The target is a serine hydrolase.

Target sequence: MKQTIAMKQAAFEELMREHGFQYLGATTYDGSFIYQRTWHRTGEVAFYGPMESTYKIMAHISYGVPIIQLFEDGRALGTRDYSSPKRAINAIREILRCAGYEL

Starting binder sequence: MSLRERLADMFGSVLFDVEVNGEIVTGEVHVFKEDGDWYVNLFIIKGDEILYKNSYNVLTKEEAIEVAKEILKEYNAEEKLKEVLKVIEKEQ

In silico complex, binder last:
């Protein structure tokens, strides 16, 4: 029923690796390993030509609690923690679907 | 609604300015419901670096509102209360 911190850590690390997230470094506030992945949105607007946006997700797990940060072109859109690695990856999947991507 | 707005709505974060050692950084409060419990998260962020994190788990919506009010009051961001209440209403 309940996962330990070590089990959540291992599950989180596997999900990051499985979904192409790259190790970036460690948080300053607690030393947790940070994983990052970017997606580039390219669209065409008839009047303005090609438009691009870069979406960045930074993720770490702090004492068994995954934390997700979303950025668009360097602007923070939000930060949220989740109760499990499974909930966190599902949230990432939903964010990406909203932006037109599949995880 | 724009894509940016839709993505921000998925997080439900309310952002405000915070002065830390003479520098303006970003405070972020998010109230949400998960598995029948309410959560209030506070992040203090400089760029993409989290400087401080705190999370409150409470049983009721009313308690979550009070925690969020106290956070906003502490950071002189009480004008953001309407935005927080809008987020909380969506979480019902």
């Amino acid at each position: 029923m309940k996962q330990t911190i070590a089990m959540k850590q291992a599950a989180f690390e596997e999900l990051m690796r499985e979904h192409g997230f790259q190790y970036l470094g460690a948080t300053t506030y607690d030393g947790s390993f940070i994983y990052q992945r970017t997606w580039h949105r390219t669209g065409e607007v008839a009047f303005y030509g090609p438009m691009e946006s870069t979406y960045k997700i930074m993720a770490h797990i702090s004492y068994g609690v995954p934390i997700i940060q979303l950025f668009e072109d360097g602007r923070a859109l939000g930060t949220r923690d989740y109760s499990s690695p499974k909930r966190a990856i599902n949230a990432i999947r939903e964010i990406l679907r909203c932006a037109g991507y599949e995880l | 609604m724009s894509l940016r707005e839709r993505l921000a709505d998925m997080f439900g974060s309310v952002l405000f300015d915070v002065e830390v050692n003479g520098e303006i950084v970003t405070g972020e409060v998010h109230v949400f419901k998960e598995d029948g419990d309410w959560y209030v998260n506070l992040f203090i962020i400089k760029g993409d670096e989290i400087l401080y994190k705190n999370s409150y788990n409470v049983l009721t919506k009313e308690e979550a509102i009070e925690v969020a009010k106290e956070i906003l009051k502490e950071y002189n961001a009480e004008e953001k209360l309407k935005e927080v209440l809008k987020v909380i209403e969506k979480e019902q």

All structures and outcomes described here are computed predictions, and none has been measured in the laboratory.

## Candidate 1: N41Q

For N41Q, the predicted bottom line is poorer binding than the template, the best design so far and initially the starting binder. In the binder's third strand, N41 hydrogen-bonds to target D81. Glutamine keeps that bond and also reaches the D81 backbone, but binder L3 and F11 lose contact with target R41 and I68, respectively. The longer side chain may gain locally at the expense of the fit elsewhere.

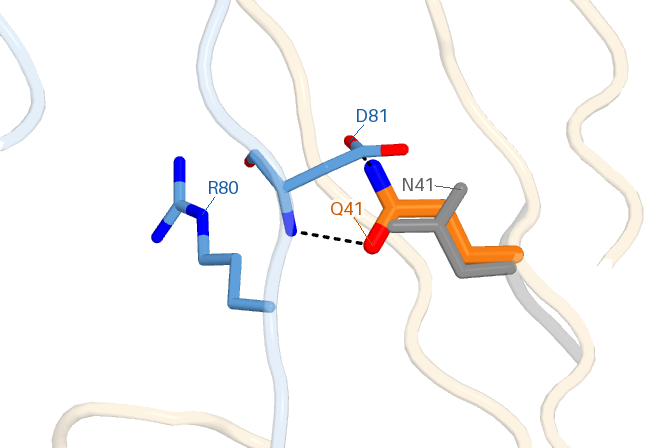
N41Q beside target R80 and D81, with the old side chain gray, the new one orange and target residues blue. Throughout, dashed lines are the polar contacts of just the one model drawn; only those that persist from model to model count as bonds in the text.

## Candidate 2: D35L

Taken alone, D35L is predicted to bind about as tightly as the template. The aspartate, in a binder loop, forms a salt bridge with target R87, whereas leucine makes no lasting contact. This charge pair appears dispensable.

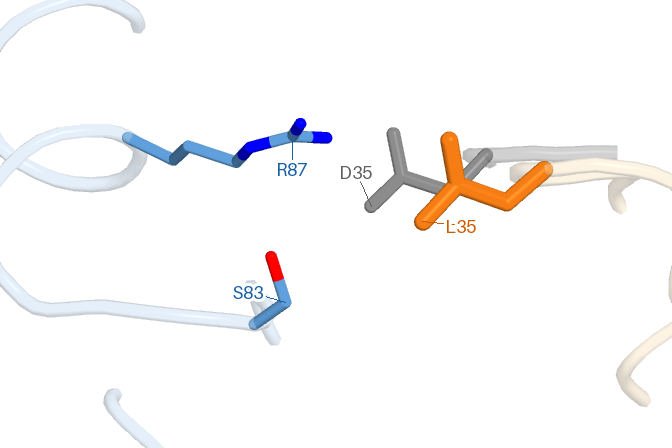
D35L with target S83 and R87.

## Candidate 3: E28R

Of the template and the E28R variant, the better predicted binder is the template, by far. In the binder's second strand, E28 lies against target G78 and T79 and hydrogen-bonds to T79, including its backbone. With arginine, no reliable bound arrangement emerges, so its contacts cannot be read. Losing a hydrogen-bond acceptor and reversing the charge are plausible causes.

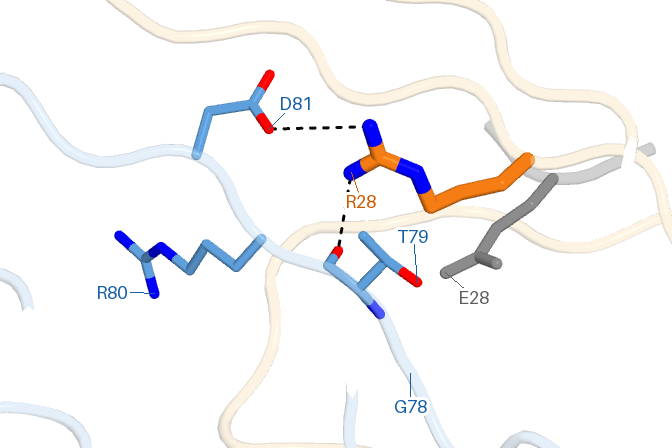
E28R with target G78, T79, R80 and D81.

## Candidate 4: N41K

As a result of N41K, predicted affinity is neither gained nor lost. Lysine exchanges the hydrogen bond to target D81 for a salt bridge, and binder R6 comes to touch target C98. One polar interaction seems to stand in for the other, and the template retains asparagine.

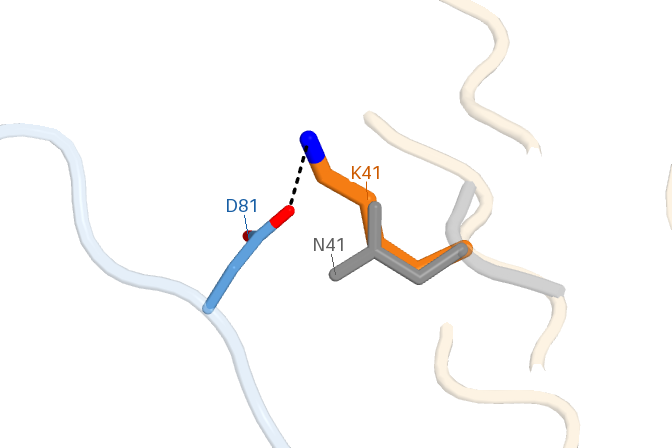
N41K with target D81.

## Candidate 5: N41Y

Assuming the binder acquires N41Y, the complex is expected to be less stable. Tyrosine rests against target D81 without hydrogen-bonding to it, and binder R4 loses its close packing with target E72. A bulky ring is probably a poor substitute for a small polar partner of the carboxylate.

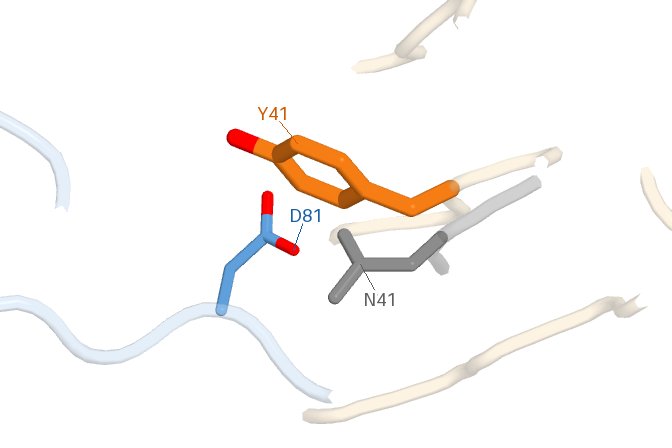
N41Y with target D81.

## Candidate 6: L7I

The computed verdict on L7I is weaker binding. From the binder's first helix, L7 reaches a largely hydrophobic patch formed by target Y55, L70, L77, I95 and C98. Isoleucine keeps only Y55 and L70. Since the two side chains are isomers, shape is the likely issue: branching next to the backbone seems to leave the patch less well filled.

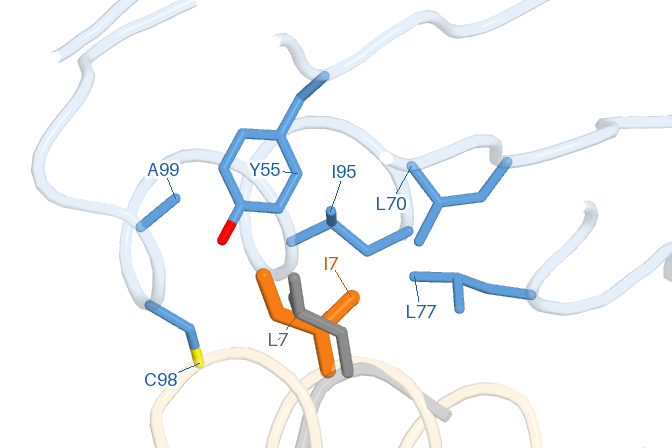
L7I among target Y55, L70, L77, I95, C98 and A99.

## Candidate 7: E34P

On its own, E34P may well match the template in modelled affinity. In the binder's second strand, E34 hydrogen-bonds to target S83 and forms a salt bridge with target R87. Proline holds neither, and binder D35 also loses its bridge to R87. The contacts do not explain why this costs so little, although the result agrees with D35L in suggesting that pairing with R87 is optional.

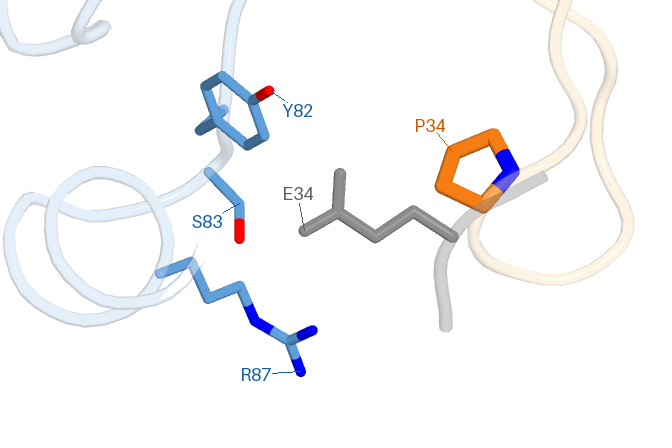
E34P with target Y82, S83 and R87.

## Candidate 8: H30V

Between the template and the H30V variant, the predictions favor the variant, which becomes the new template. Both histidine and valine at this second-strand position lie against target R80, so the contacts do not account for the gain. Valine's preference for β-strands may help steady the binder's sheet.

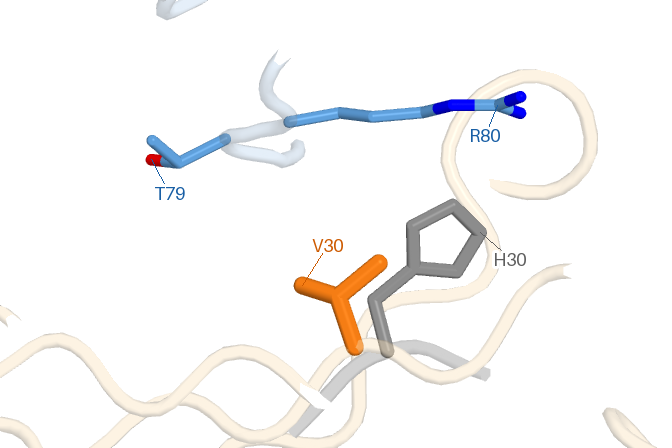
H30V with target T79 and R80.

## Candidate 9: E28R

With E28R, now made alongside V30, a large amount of predicted affinity is lost. Arginine lies against target G78 and T79 but forms none of glutamate's hydrogen bonds. New contacts elsewhere, including binder F32 with target D81 and binder I45 with target T79, do not compensate. Arginine can donate hydrogen bonds but cannot take over as an acceptor, which probably matters here.

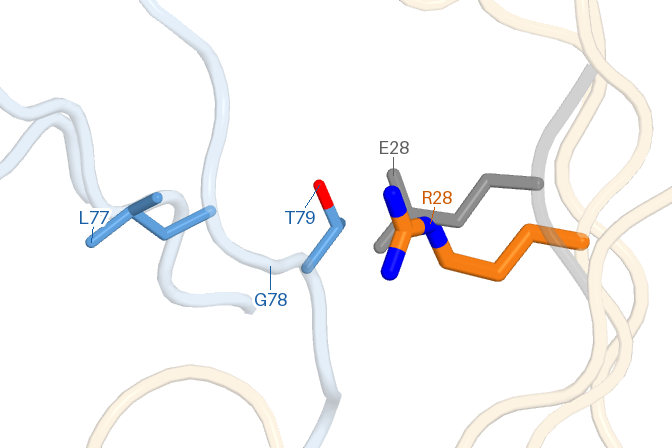
E28R with target L77, G78 and T79.

## Candidate 10: N41Q

If the V30 template acquires N41Q, the modelled complex becomes less stable. Glutamine again adds a bond to the backbone of target D81, and the backbone of binder M10 bonds to target R80, but binder F43 loses target I67. As in the starting binder, added hydrogen bonding comes with lost hydrophobic contact, apparently an unfavorable exchange.

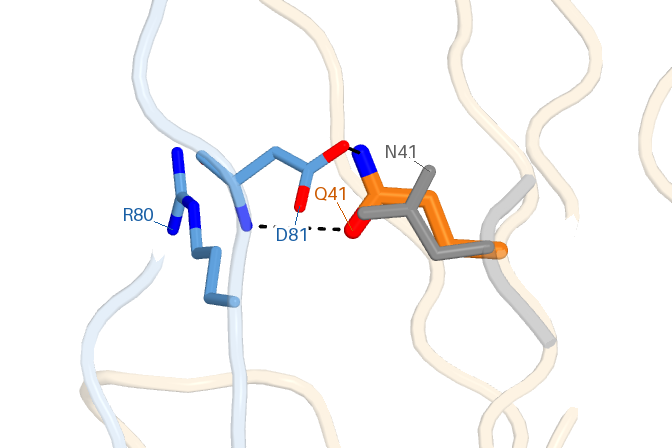
N41Q with target R80 and D81.

## Candidate 11: E34F

The upshot of E34F is much poorer predicted binding. Phenylalanine touches target S83 but gives up the hydrogen bonds to it and the salt bridge to target R87. Binder D35 also loses R87, and binder F43 loses target I67. Because proline shed the same polar partners without penalty, the likelier problem is a large nonpolar ring at a polar site.

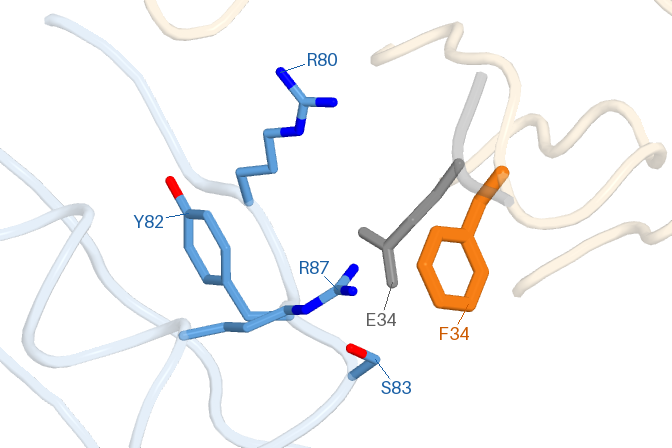
E34F with target R80, Y82, S83 and R87.

## Candidate 12: D48N

By itself, D48N is expected to bind less tightly than the template. Asparagine in this binder loop preserves the contacts with target M58 and F71 but loses the salt bridge to target K56. The side chains are nearly identical in shape, which points to the negative charge as the useful feature.

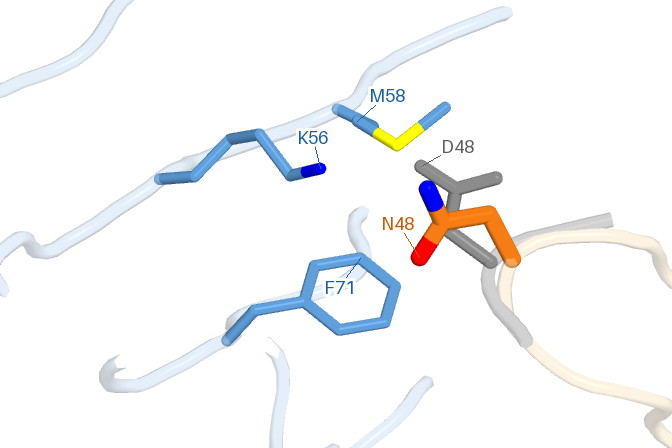
D48N with target K56, M58 and F71.

## Candidate 13: E34I

Of the template and the E34I variant, the template is the stronger computed binder. Isoleucine touches target S83 without hydrogen-bonding and does not engage target R87, while binder L7 loses target C98. The penalty is smaller than with phenylalanine, consistent with a site that increasingly disfavors nonpolar bulk from proline to isoleucine to phenylalanine.

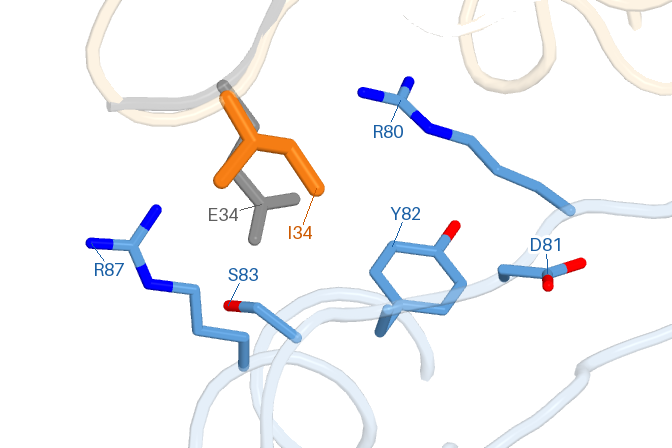
E34I with target R80, D81, Y82, S83 and R87.

## Candidate 14: E28K

As a result of E28K, predicted affinity falls sharply. Lysine still hydrogen-bonds to target T79, but loses the bond to its backbone and the contact with target G78. Binder F11 and E49 also part from target I68 and T28, respectively. Both basic replacements thus lack the T79 backbone bond, suggesting that it is central, although the charge reversal may contribute too.

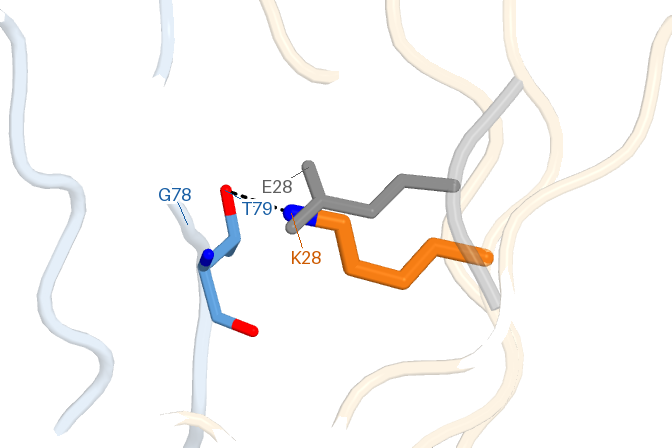
E28K with target G78 and T79.

## Candidate 15: K53R

Once the binder acquires K53R, the complex is predicted to be more stable, and the replacement is carried forward. In the binder's fourth strand, lysine lies against target Y29 and I67, but in the V30 template it lacks the salt bridge to target D81 seen in the starting design. Arginine keeps the packing and restores the bridge, while binder N41 gains a bond to the D81 backbone. The longer reach and broad charged end of arginine probably suit this carboxylate better.

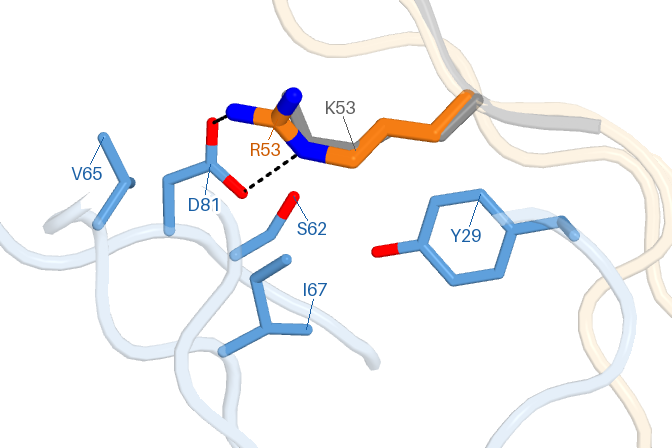
K53R with target Y29, S62, V65, I67 and D81.

## Candidate 16: F11L

For F11L, the bottom line is essentially unaffected predicted binding. From the binder's first helix, F11 meets target I68, L70, G78, T79, R80 and I95, of which leucine keeps L70, G78 and T79. New contacts of binder L3, S13 and L15 with target Y55, G78 and A76, respectively, may offset the smaller side chain. The template retains phenylalanine.

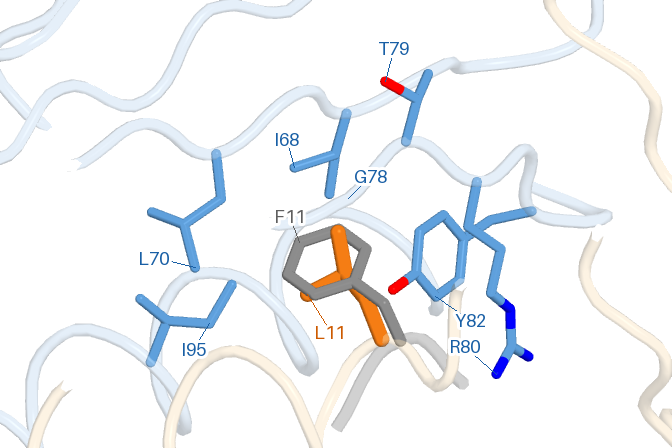
F11L among target I68, L70, G78, T79, R80, Y82 and I95.

## Candidate 17: L15F

Taken alone, L15F is predicted to bind more tightly than the template, and it takes over that role. In the binder's first strand, leucine only grazes target A76. Phenylalanine settles against both A76 and L77, and binder E28 gains close contact with target T79. The larger ring presumably covers nonpolar surface that leucine leaves exposed.

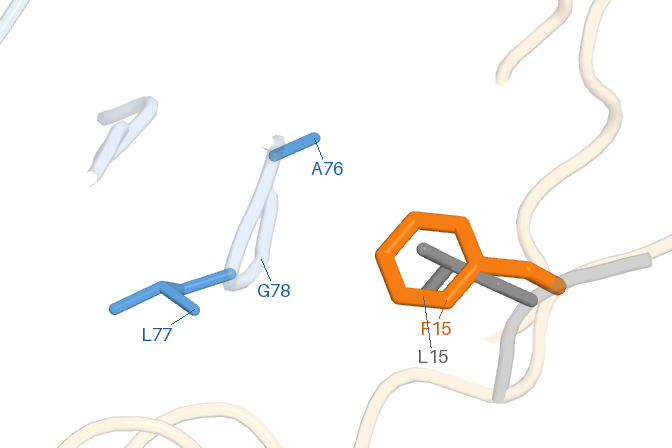
L15F with target A76, L77 and G78.

## Candidate 18: F43L

Of the template and the F43L variant, neither is clearly the better predicted binder. In the binder's third strand, F43 spans target I67, T79 and R80, whereas leucine reaches only T79. Binder F32 gains target D81, and binder E34 shifts toward target S83. Such adjustments may balance the loss, and the replacement is not retained.

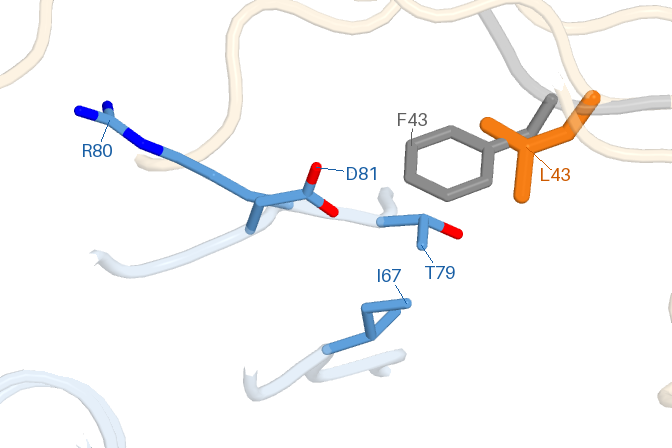
F43L with target I67, T79, R80 and D81.

## Candidate 19: F11Y

With F11Y, some modelled affinity is lost. Tyrosine keeps most of phenylalanine's partners but loses target I68, and binder N41 loses its bond to the backbone of target D81. Leucine also gave up I68 without penalty, so the likelier cause is a hydroxyl introduced into mostly nonpolar surroundings with no target hydrogen bond to repay it.

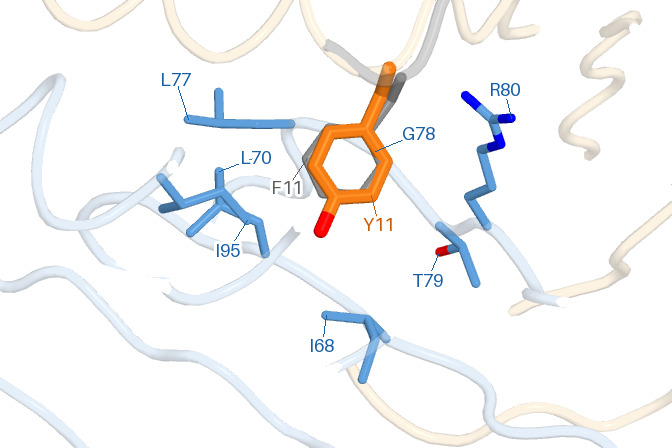
F11Y among target I68, L70, L77, G78, T79, R80 and I95.

## The resulting design and the target's preferences

The best design overall is L15F/H30V/K53R. It has a confidently modelled interface and is predicted to bind far better than the starting binder.

Final binder sequence: MSLRERLADMFGSVFFDVEVNGEIVTGEVVVFKEDGDWYVNLFIIKGDEILYRNSYNVLTKEEAIEVAKEILKEYNAEEKLKEVLKVIEKEQ

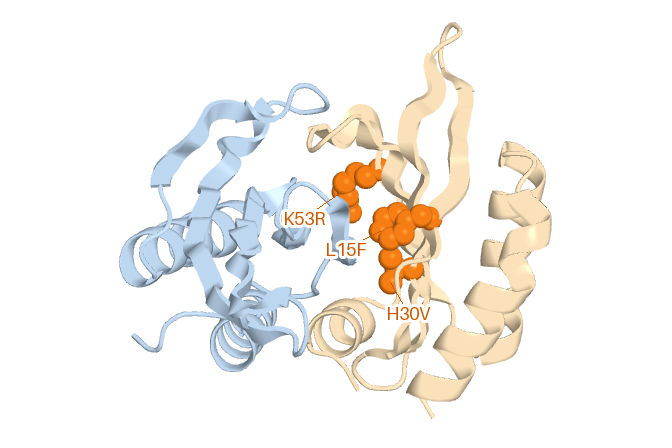
The whole final complex, with the target pale blue, the binder pale orange and the side chains that differ from the start as orange spheres.

The predictions favor a binder that combines well-fitted hydrophobic side chains with a few specific polar ones. On the hydrophobic side, they favor leucine at binder position 7 for the patch around target L70 and I95, phenylalanine or leucine at 11 beside it, and phenylalanine at 15 over target A76 and L77. Valine is preferred to histidine at binder position 30, and position 43 accepts either phenylalanine or leucine.

Among the polar positions, the predictions strongly favor glutamate at binder position 28, bonded to the backbone of target T79. They also favor aspartate at 48 opposite target K56, and arginine at 53 with asparagine or lysine at 41 facing target D81. Salt bridges to target R87 appear optional. The binder replacements they disfavor most are basic residues at 28 and phenylalanine at 34, followed by isoleucine at 7 or 34, tyrosine at 11, glutamine or tyrosine at 41, and neutral asparagine at 48.